# Shaping a nanobody against a DUF1127 protein, swap by swap

A glycine sits between two leucines, just where a helix gives way to a loop. With no side chain to cover it, its backbone makes a distinctive landmark on an otherwise mostly helical site. The target is a DUF1127 domain-containing protein from Rhodobacterales, and the sequence here may be just one domain of it.

Target sequence: MAYYNDVAQRSDLVERILGTAARLFEAAAERRAQQRIYRTTLTELNALSNRELADLGLHRSELKRVAWESAQDVAA

The binder is a 122-residue nanobody, whose framework carries three variable loops, CDR1, CDR2 and CDR3.

Starting design: QVQLQESGGGLVQAGGSLRLSCAASGNLDNVLFDGWYRQAPGKEREFVASISRGGSTRYADSVKGRFTISRDNAKNTVYLQMNSLKPEDTAVYYCAVLILSLSGRAGLQKYWGQGTQVTVSS

A model of the two together, with the target as the first chain:
């Protein structure tokens, strides 16, 4: 009886450790994807002319905020 | 692709209020911000208000304190609450969205609605 419980508890612990590691890798992958979207978005926004930005109601000072906000929603 | 439909326009007396709605449908991946613009007869289209994905708002000086932009993400709908309306607010109001397209080559895409008429009588 005790032998079976010990084996089951060790197997459950190993699976919990592997599950935690998988969640950590997924979280890291999401942060990398967010950073890629942020940089791509900011590059595209910075490439707009002053006229194009004015047509959108944007100032260059807020482009980083806009890009960062868009990148956060993609990962979530 | 993306379709925008404005509604809520109409005729209103000076000092009155209207609420415009802009319902978006289609491929709405990676919307960066939504905006409202207007064009009066004989004038160029001008910026009115915008709201970013994170909720940061901007307003033209001529409408600050009177207009409020908001968004309902669950309905993909952007609103413009217009209070204390003046005859000079008379225009066709357009909504627009700016989207980062990830299909093929990444790029910014801007979409416009058909417009809704707002007329403010004195």
């Amino acid at each position: 009886m005790a032998y079976y419980n010990d084996v089951a508890q060790r197997s459950d612990l190993v699976e919990r450790i592997l599950g935690t590691a998988a969640r950590l890798f997924e979280a890291a992958a999401e942060r990398r994807a967010q950073q890629r979207i942020y940089r791509t978005t900011l590059t595209e926004l910075n490439a707009l002319s002053n006229r194009e930005l004015a047509d959108l109601g944007l100032h260059r000072s807020e482009l980083k905020r806009v890009a960062w906000e868009s990148a956060q929603d993609v990962a979530a | 692709q993306v379709q925008l439909q404005e509604s809520g326009g109409g005729l209103v007396q000076a000092g009155g209020s209207l609420r415009l709605s802009c319902a978006a449908s289609g491929n709405l991946d990676n919307v960066l911000f939504d905006g409202w613009y207007r064009q009066a007869p004989g004038k160029e289209r001008e910026f009115v208000a915008s709201i970013s994905r994170g909720g940061s708002t901007r307003y033209a000086d001529s409408v600050k304190g009177r207009f409020t932009i908001s968004r309902d993400n669950a309905k993909n709908t952007v609103y413009l609450q217009m209070n204390s309306l003046k005859p000079e607010d008379t225009a066709v109001y357009y909504c627009a969205v700016l989207i980062l397209s990830l299909s093929g080559r990444a790029g910014l895409q801007k979409y416009w609605g058909q417009g809704t008429q707002v007329t403010v009588s004195s």

Residues are numbered sequentially along each chain, without an antibody numbering scheme. Every structure and outcome here comes from computation, and none from measurement. Each candidate makes one swap in the template, meaning the best design so far, and is compared with it. At the outset, the nanobody has no reliable modelled position on the target.

## 1. Binder S56→T

The S56→T swap in CDR2 is predicted to be neutral for binding. Threonine keeps serine's hydroxyl and adds a methyl group, a small chemical step. Neither version settles convincingly on the target, so there are no contacts to compare, and the starting design remains the template.

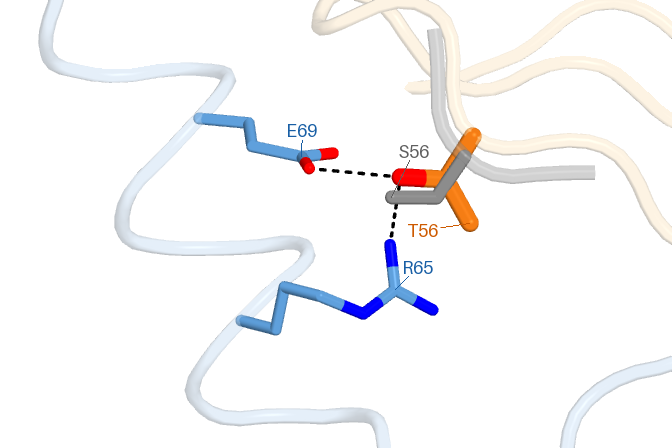
Binder S56→T near target R65 and E69, with the old side chain in gray, the new one in orange and the target's residues in blue. Each close-up shows one of several predicted models, with close polar atoms joined by dashes; some don't hold up in repeat predictions, and the text doesn't count them.

## 2. Binder R53→K

With R53→K, also in CDR2, the computed affinity seems about the same as the template's. One long, positively charged side chain replaces another, and the nanobody's placement stays uncertain. That tells us little about what this position needs. R53 stays.

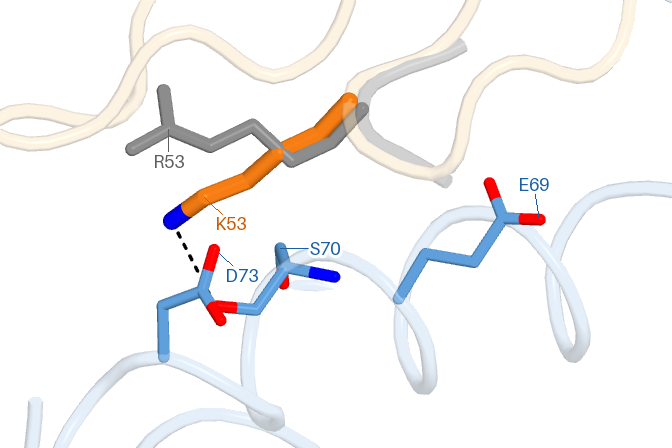
Binder R53→K, shown with target E69, S70 and D73.

## 3. Binder K110→L

Relative to the template, K110→L in CDR3 strengthens the predicted association. The nanobody now takes up a credible pose, with the new leucine resting against target L56.

Lysine ends in a charge that is costly to take out of water, whereas leucine is readily buried against another leucine. That hydrophobic match plausibly helps hold the binder in place, although there is no dependable earlier pose to compare it with. This candidate becomes the template.

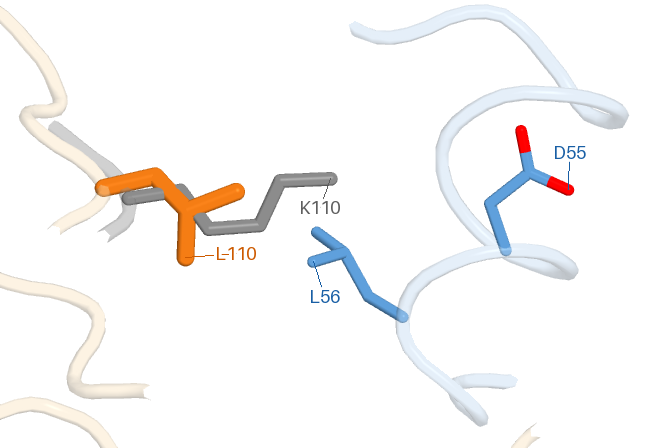
Binder K110→L, shown with target D55 and L56.

## 4. Binder R58→T

The modelled verdict on R58→T in CDR2 is destabilizing. In the template, the arginine lies against target G57, the landmark glycine, and hydrogen-bonds to its backbone. It also forms a salt bridge with target E62.

Threonine is much shorter and carries no charge, and with it the pose becomes uncertain. This template appears to lean on the arginine's reach and polar contacts, so R58 is kept.

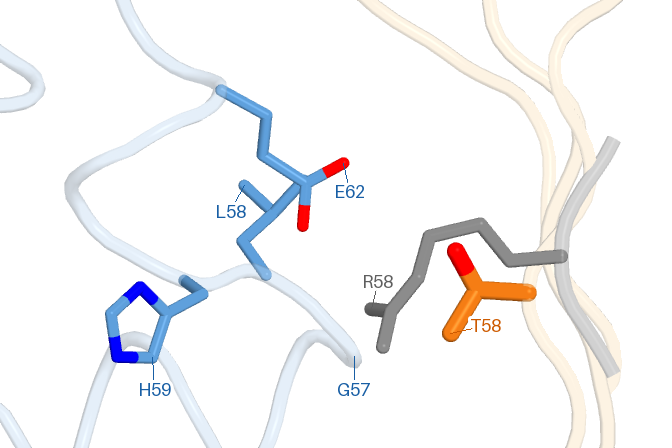
Binder R58→T, shown with target G57, L58, H59 and E62.

## 5. Binder S52→H

The predicted affinity of the S52→H candidate is lower than the template's. The binder's S52, in CDR2, hydrogen-bonds to target E69, and with histidine there the complex loses its well-defined arrangement.

Histidine can donate a hydrogen bond too, but its ring needs more room and a different angle of approach. A small hydroxyl probably suits this spot beside the glutamate better. The serine stays.

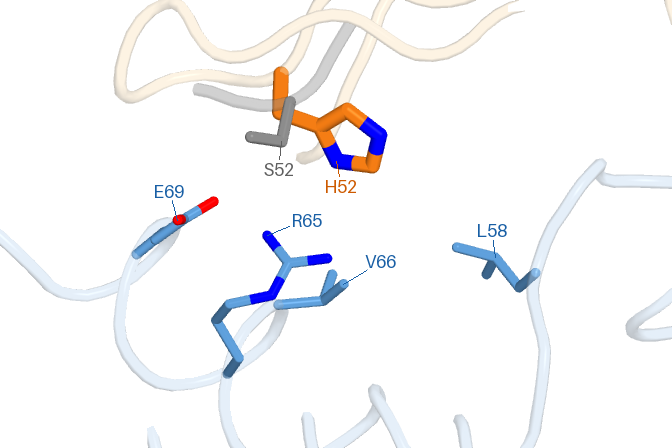
Binder S52→H, shown with target L58, R65, V66 and E69.

## 6. Binder L108→F

Making the L108→F swap in CDR3 greatly weakens the modelled association. The leucine nestles against target E44, L45 and L48, where a helix runs into a loop. The phenylalanine version finds no dependable placement.

Both side chains are hydrophobic, so the likely issue is shape: a broad, flat ring may not fit where a branched leucine does. The template is unchanged.

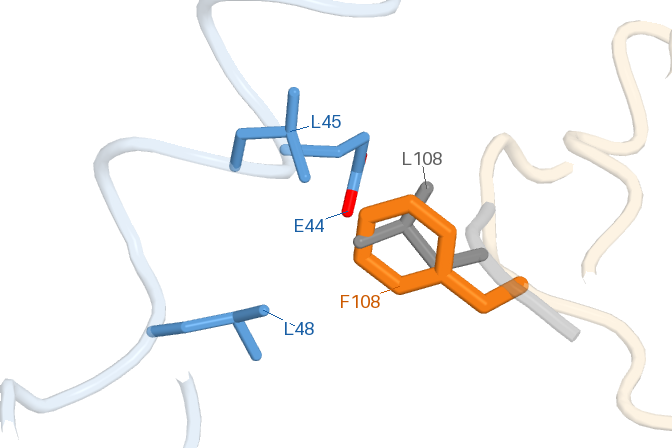
Binder L108→F, shown with target E44, L45 and L48.

## 7. Binder F33→D

F33→D in CDR1 comes out as strongly destabilizing in the prediction. The template's phenylalanine touches target L56 and L58, the leucines on either side of the glycine. With aspartate, the nanobody no longer docks convincingly.

The swap removes a large nonpolar surface and offers a negative charge to side chains that cannot pair with it. Either effect could account for the loss, and F33 remains.

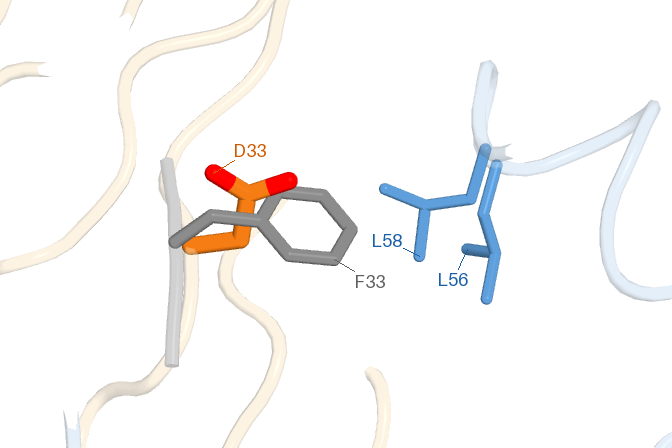
Binder F33→D, shown with target L56 and L58.

## 8. Binder G54→V

With G54→V in CDR2, the expected affinity is higher than the template's. The glycine makes a backbone hydrogen bond to target E69. Valine trades that bond for side-chain contact with target E69 and Q72, polar residues whose carbon stems still offer a surface to lean on.

The rest of the interface shifts as well. Binder L32 reaches target S70, while binder L102 leaves target I37. Binder R58 now touches target L58, but also comes close to the like charge of target R65. The gain may reflect both the added surface and this resettling. V54 joins L110 in the template.

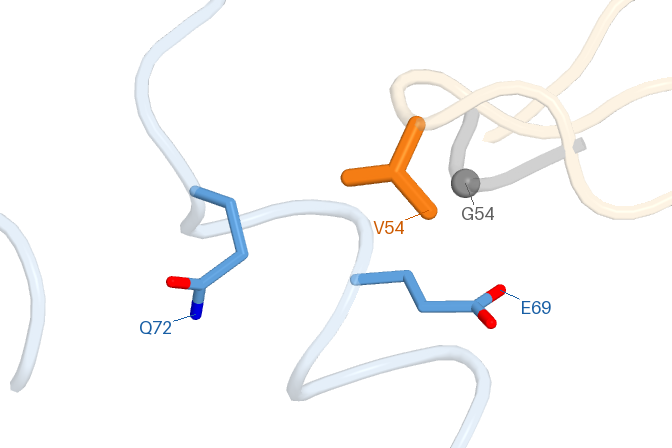
Binder G54→V, shown with target E69 and Q72.

## 9. Binder L32→I

Against the updated template, L32→I in CDR1 strengthens the computed association. Leucine touches target T41, L45 and S70, while isoleucine keeps T41 and S70 and lets go of L45. Elsewhere, binder S56 loses a hydrogen bond to target E69.

The contacts alone don't explain an improvement. Isoleucine branches closer to the backbone and may sit more comfortably here, but that is a guess. I32 is carried forward alongside V54 and L110.

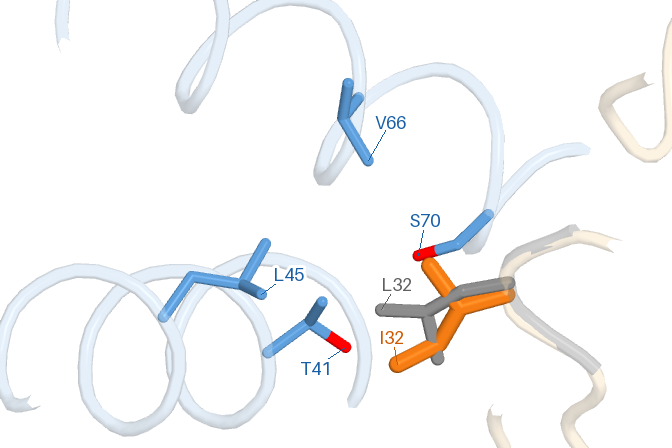
Binder L32→I, shown with target T41, L45, V66 and S70.

## 10. Binder S56→T

S56→T, now tried in a template with a defined pose, is predicted to be neutral. The serine hydrogen-bonds to target R65. Threonine instead hydrogen-bonds to target E69 and rests against it.

A hydroxyl can both donate and accept hydrogen bonds, so either charged neighbor is a workable partner, and the exchange looks roughly even. The template keeps S56.

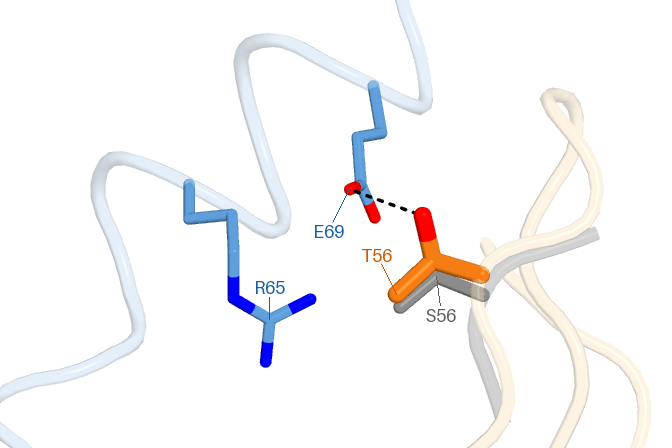
Binder S56→T, shown with target R65 and E69.

## 11. Binder F33→N

The F33→N candidate has a lower modelled affinity than the template. Here the phenylalanine lies against target L58, and asparagine replaces that contact with a hydrogen bond to the backbone of target L56.

Other contacts appear: binder Y37 and S50 hydrogen-bond to the backbone of target D55 and G57 respectively, and binder N30 touches target I37. However, binder I32 leaves target S70, binder Y37 no longer nestles against target L56, and the salt bridge from binder E44 to target R51 breaks.

Since neutral asparagine falls short as well as charged aspartate, the common problem is probably the loss of nonpolar bulk. The new hydrogen bonds don't seem to repay it, and F33 stays.

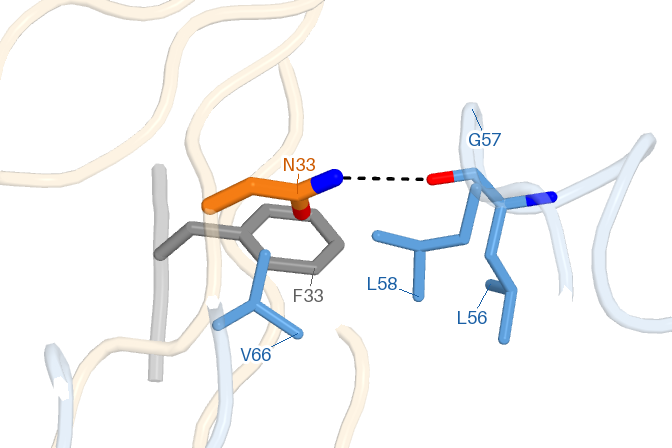
Binder F33→N, shown with target L56, G57, L58 and V66.

## 12. Binder L108→F

In the current template, L108→F sharply weakens the predicted association. This time the pose holds, and the ring touches target E44, L45 and L48 just as leucine does. Binder R53 even gains a contact with target D73.

Those contacts don't account for so large a drop. Still, phenylalanine has now fared badly in two templates, which suggests that it reaches the same neighbors without matching their shape. L108 is retained.

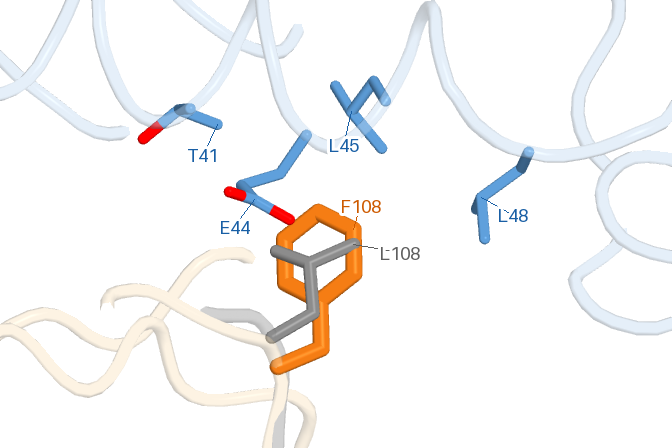
Binder L108→F, shown with target T41, E44, L45 and L48.

## 13. Binder L100→F

The computed effect of L100→F in CDR3 is strongly destabilizing. Leucine lies along a target helix, against I37, T40 and T41. Phenylalanine keeps T40 but gives up I37 and T41, meeting target E44 further along the helix.

The ring thus exchanges a hydrophobic partner for a charged one, perhaps because it is too large for the leucine's seat. Binder S56 regains its hydrogen bond to target E69, apparently without making up the difference. The leucine stays.

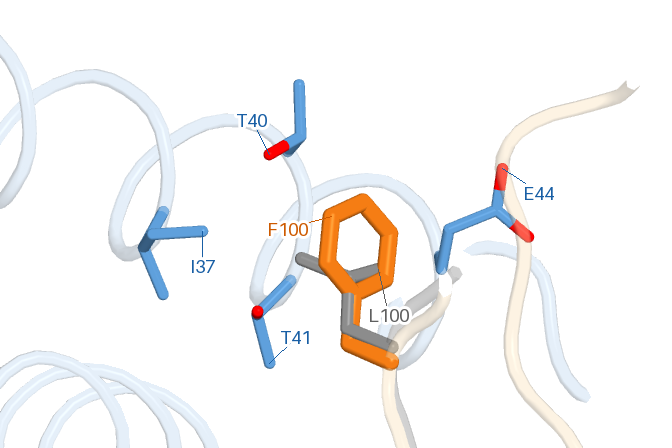
Binder L100→F, shown with target I37, T40, T41 and E44.

## 14. Binder R58→T

With R58→T in this template, the predicted affinity is about the same. The arginine hydrogen-bonds to the backbone of target G57 and both touches and forms a salt bridge with target E62, but it also sits near the positive charge of target R65. Threonine gives up all of this and only grazes R65, while binder S56 picks up a hydrogen bond to target E69.

The same swap was a setback in candidate 4, before V54 and I32 arrived. Removing the repulsion may now offset the lost attraction, or the improved interface may depend less on the arginine. With no clear gain, R58 remains.

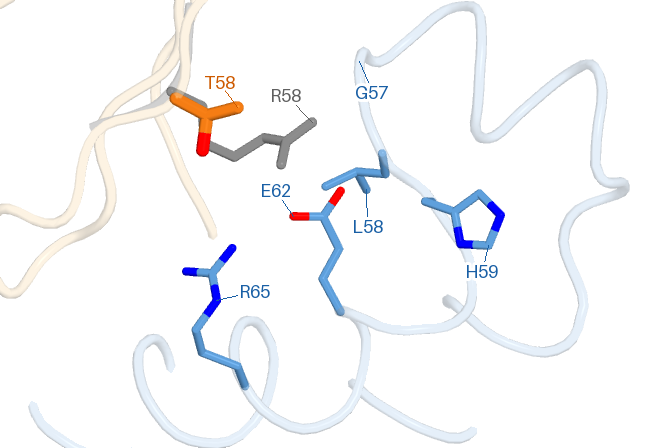
Binder R58→T, shown with target G57, L58, H59, E62 and R65.

## 15. Binder G107→R

Relative to the template, G107→R in CDR3 leaves the modelled association essentially unaltered. Glycine only brushes target E44, and so does arginine. A salt bridge might seem likely between these opposite charges, but none forms.

Binder S56 again finds target E69, with no evident net benefit. Position 107 appears to lie at the rim of the interface, where a long side chain can be tolerated without contributing. The template keeps its glycine.

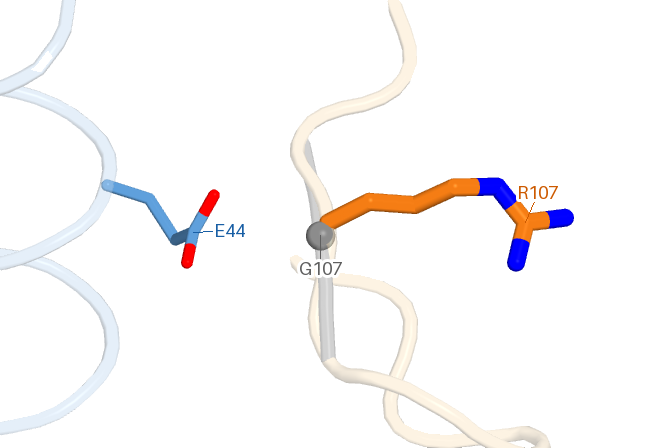
Binder G107→R, shown with target E44.

## 16. Binder L108→N

L108→N is predicted to be strongly destabilizing. The leucine's contacts with target E44, L45 and L48 give way to a complex with no reliable arrangement.

Asparagine branches much as leucine does, but its polar amide is a poor partner for the target's leucines. Taken with the phenylalanine results, this suggests that the position needs both hydrophobic character and the right shape. L108 stays.

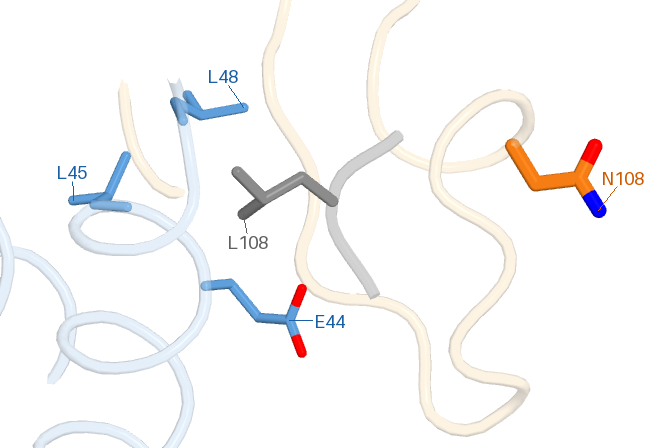
Binder L108→N laid onto the template's pose, shown with target E44, L45 and L48.

## What this target wants from a binder

The best design is candidate 9, which carries K110→L, G54→V and L32→I. Its predicted binding is far better than the starting design's, though the modelled interface is only moderately certain and real binding is untested.

Final design: QVQLQESGGGLVQAGGSLRLSCAASGNLDNVIFDGWYRQAPGKEREFVASISRVGSTRYADSVKGRFTISRDNAKNTVYLQMNSLKPEDTAVYYCAVLILSLSGRAGLQLYWGQGTQVTVSS

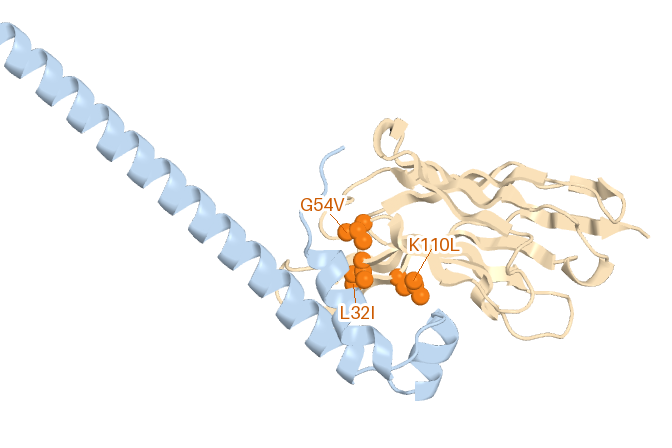
The whole final complex, with the target in pale blue, the binder in pale orange and the side chains that differ from the start as orange spheres.

Above all, the predictions favor well-fitted hydrophobic side chains. In CDR3, that means leucine at 100 against target I37, T40 and T41, at 108 against target E44, L45 and L48, and at 110 against target L56. In CDR1, they favor phenylalanine at 33 against target L58, and isoleucine at 32 against target T41 and S70.

In CDR2, the preference is for a small hydroxyl at 52, bonded to target E69, and valine at 54, against target E69 and Q72. Binder 56 accepts serine or threonine, and the value of binder R58 depends on the template. Binder R53 meets target S70 and Q72, but is never varied in a settled pose. The framework also contributes through untested positions, with binder Y37 at target L56, binder F47 at target G57 and binder E44 paired with target R51.

The predictions argue against phenylalanine at binder 100 or 108, small polar or acidic side chains in place of F33, asparagine at 108 and histidine at 52. They offer no reward for arginine at 107. On this target, they favor covering the nonpolar patches with side chains of matching shape over simply adding bulk or hydrogen bonds.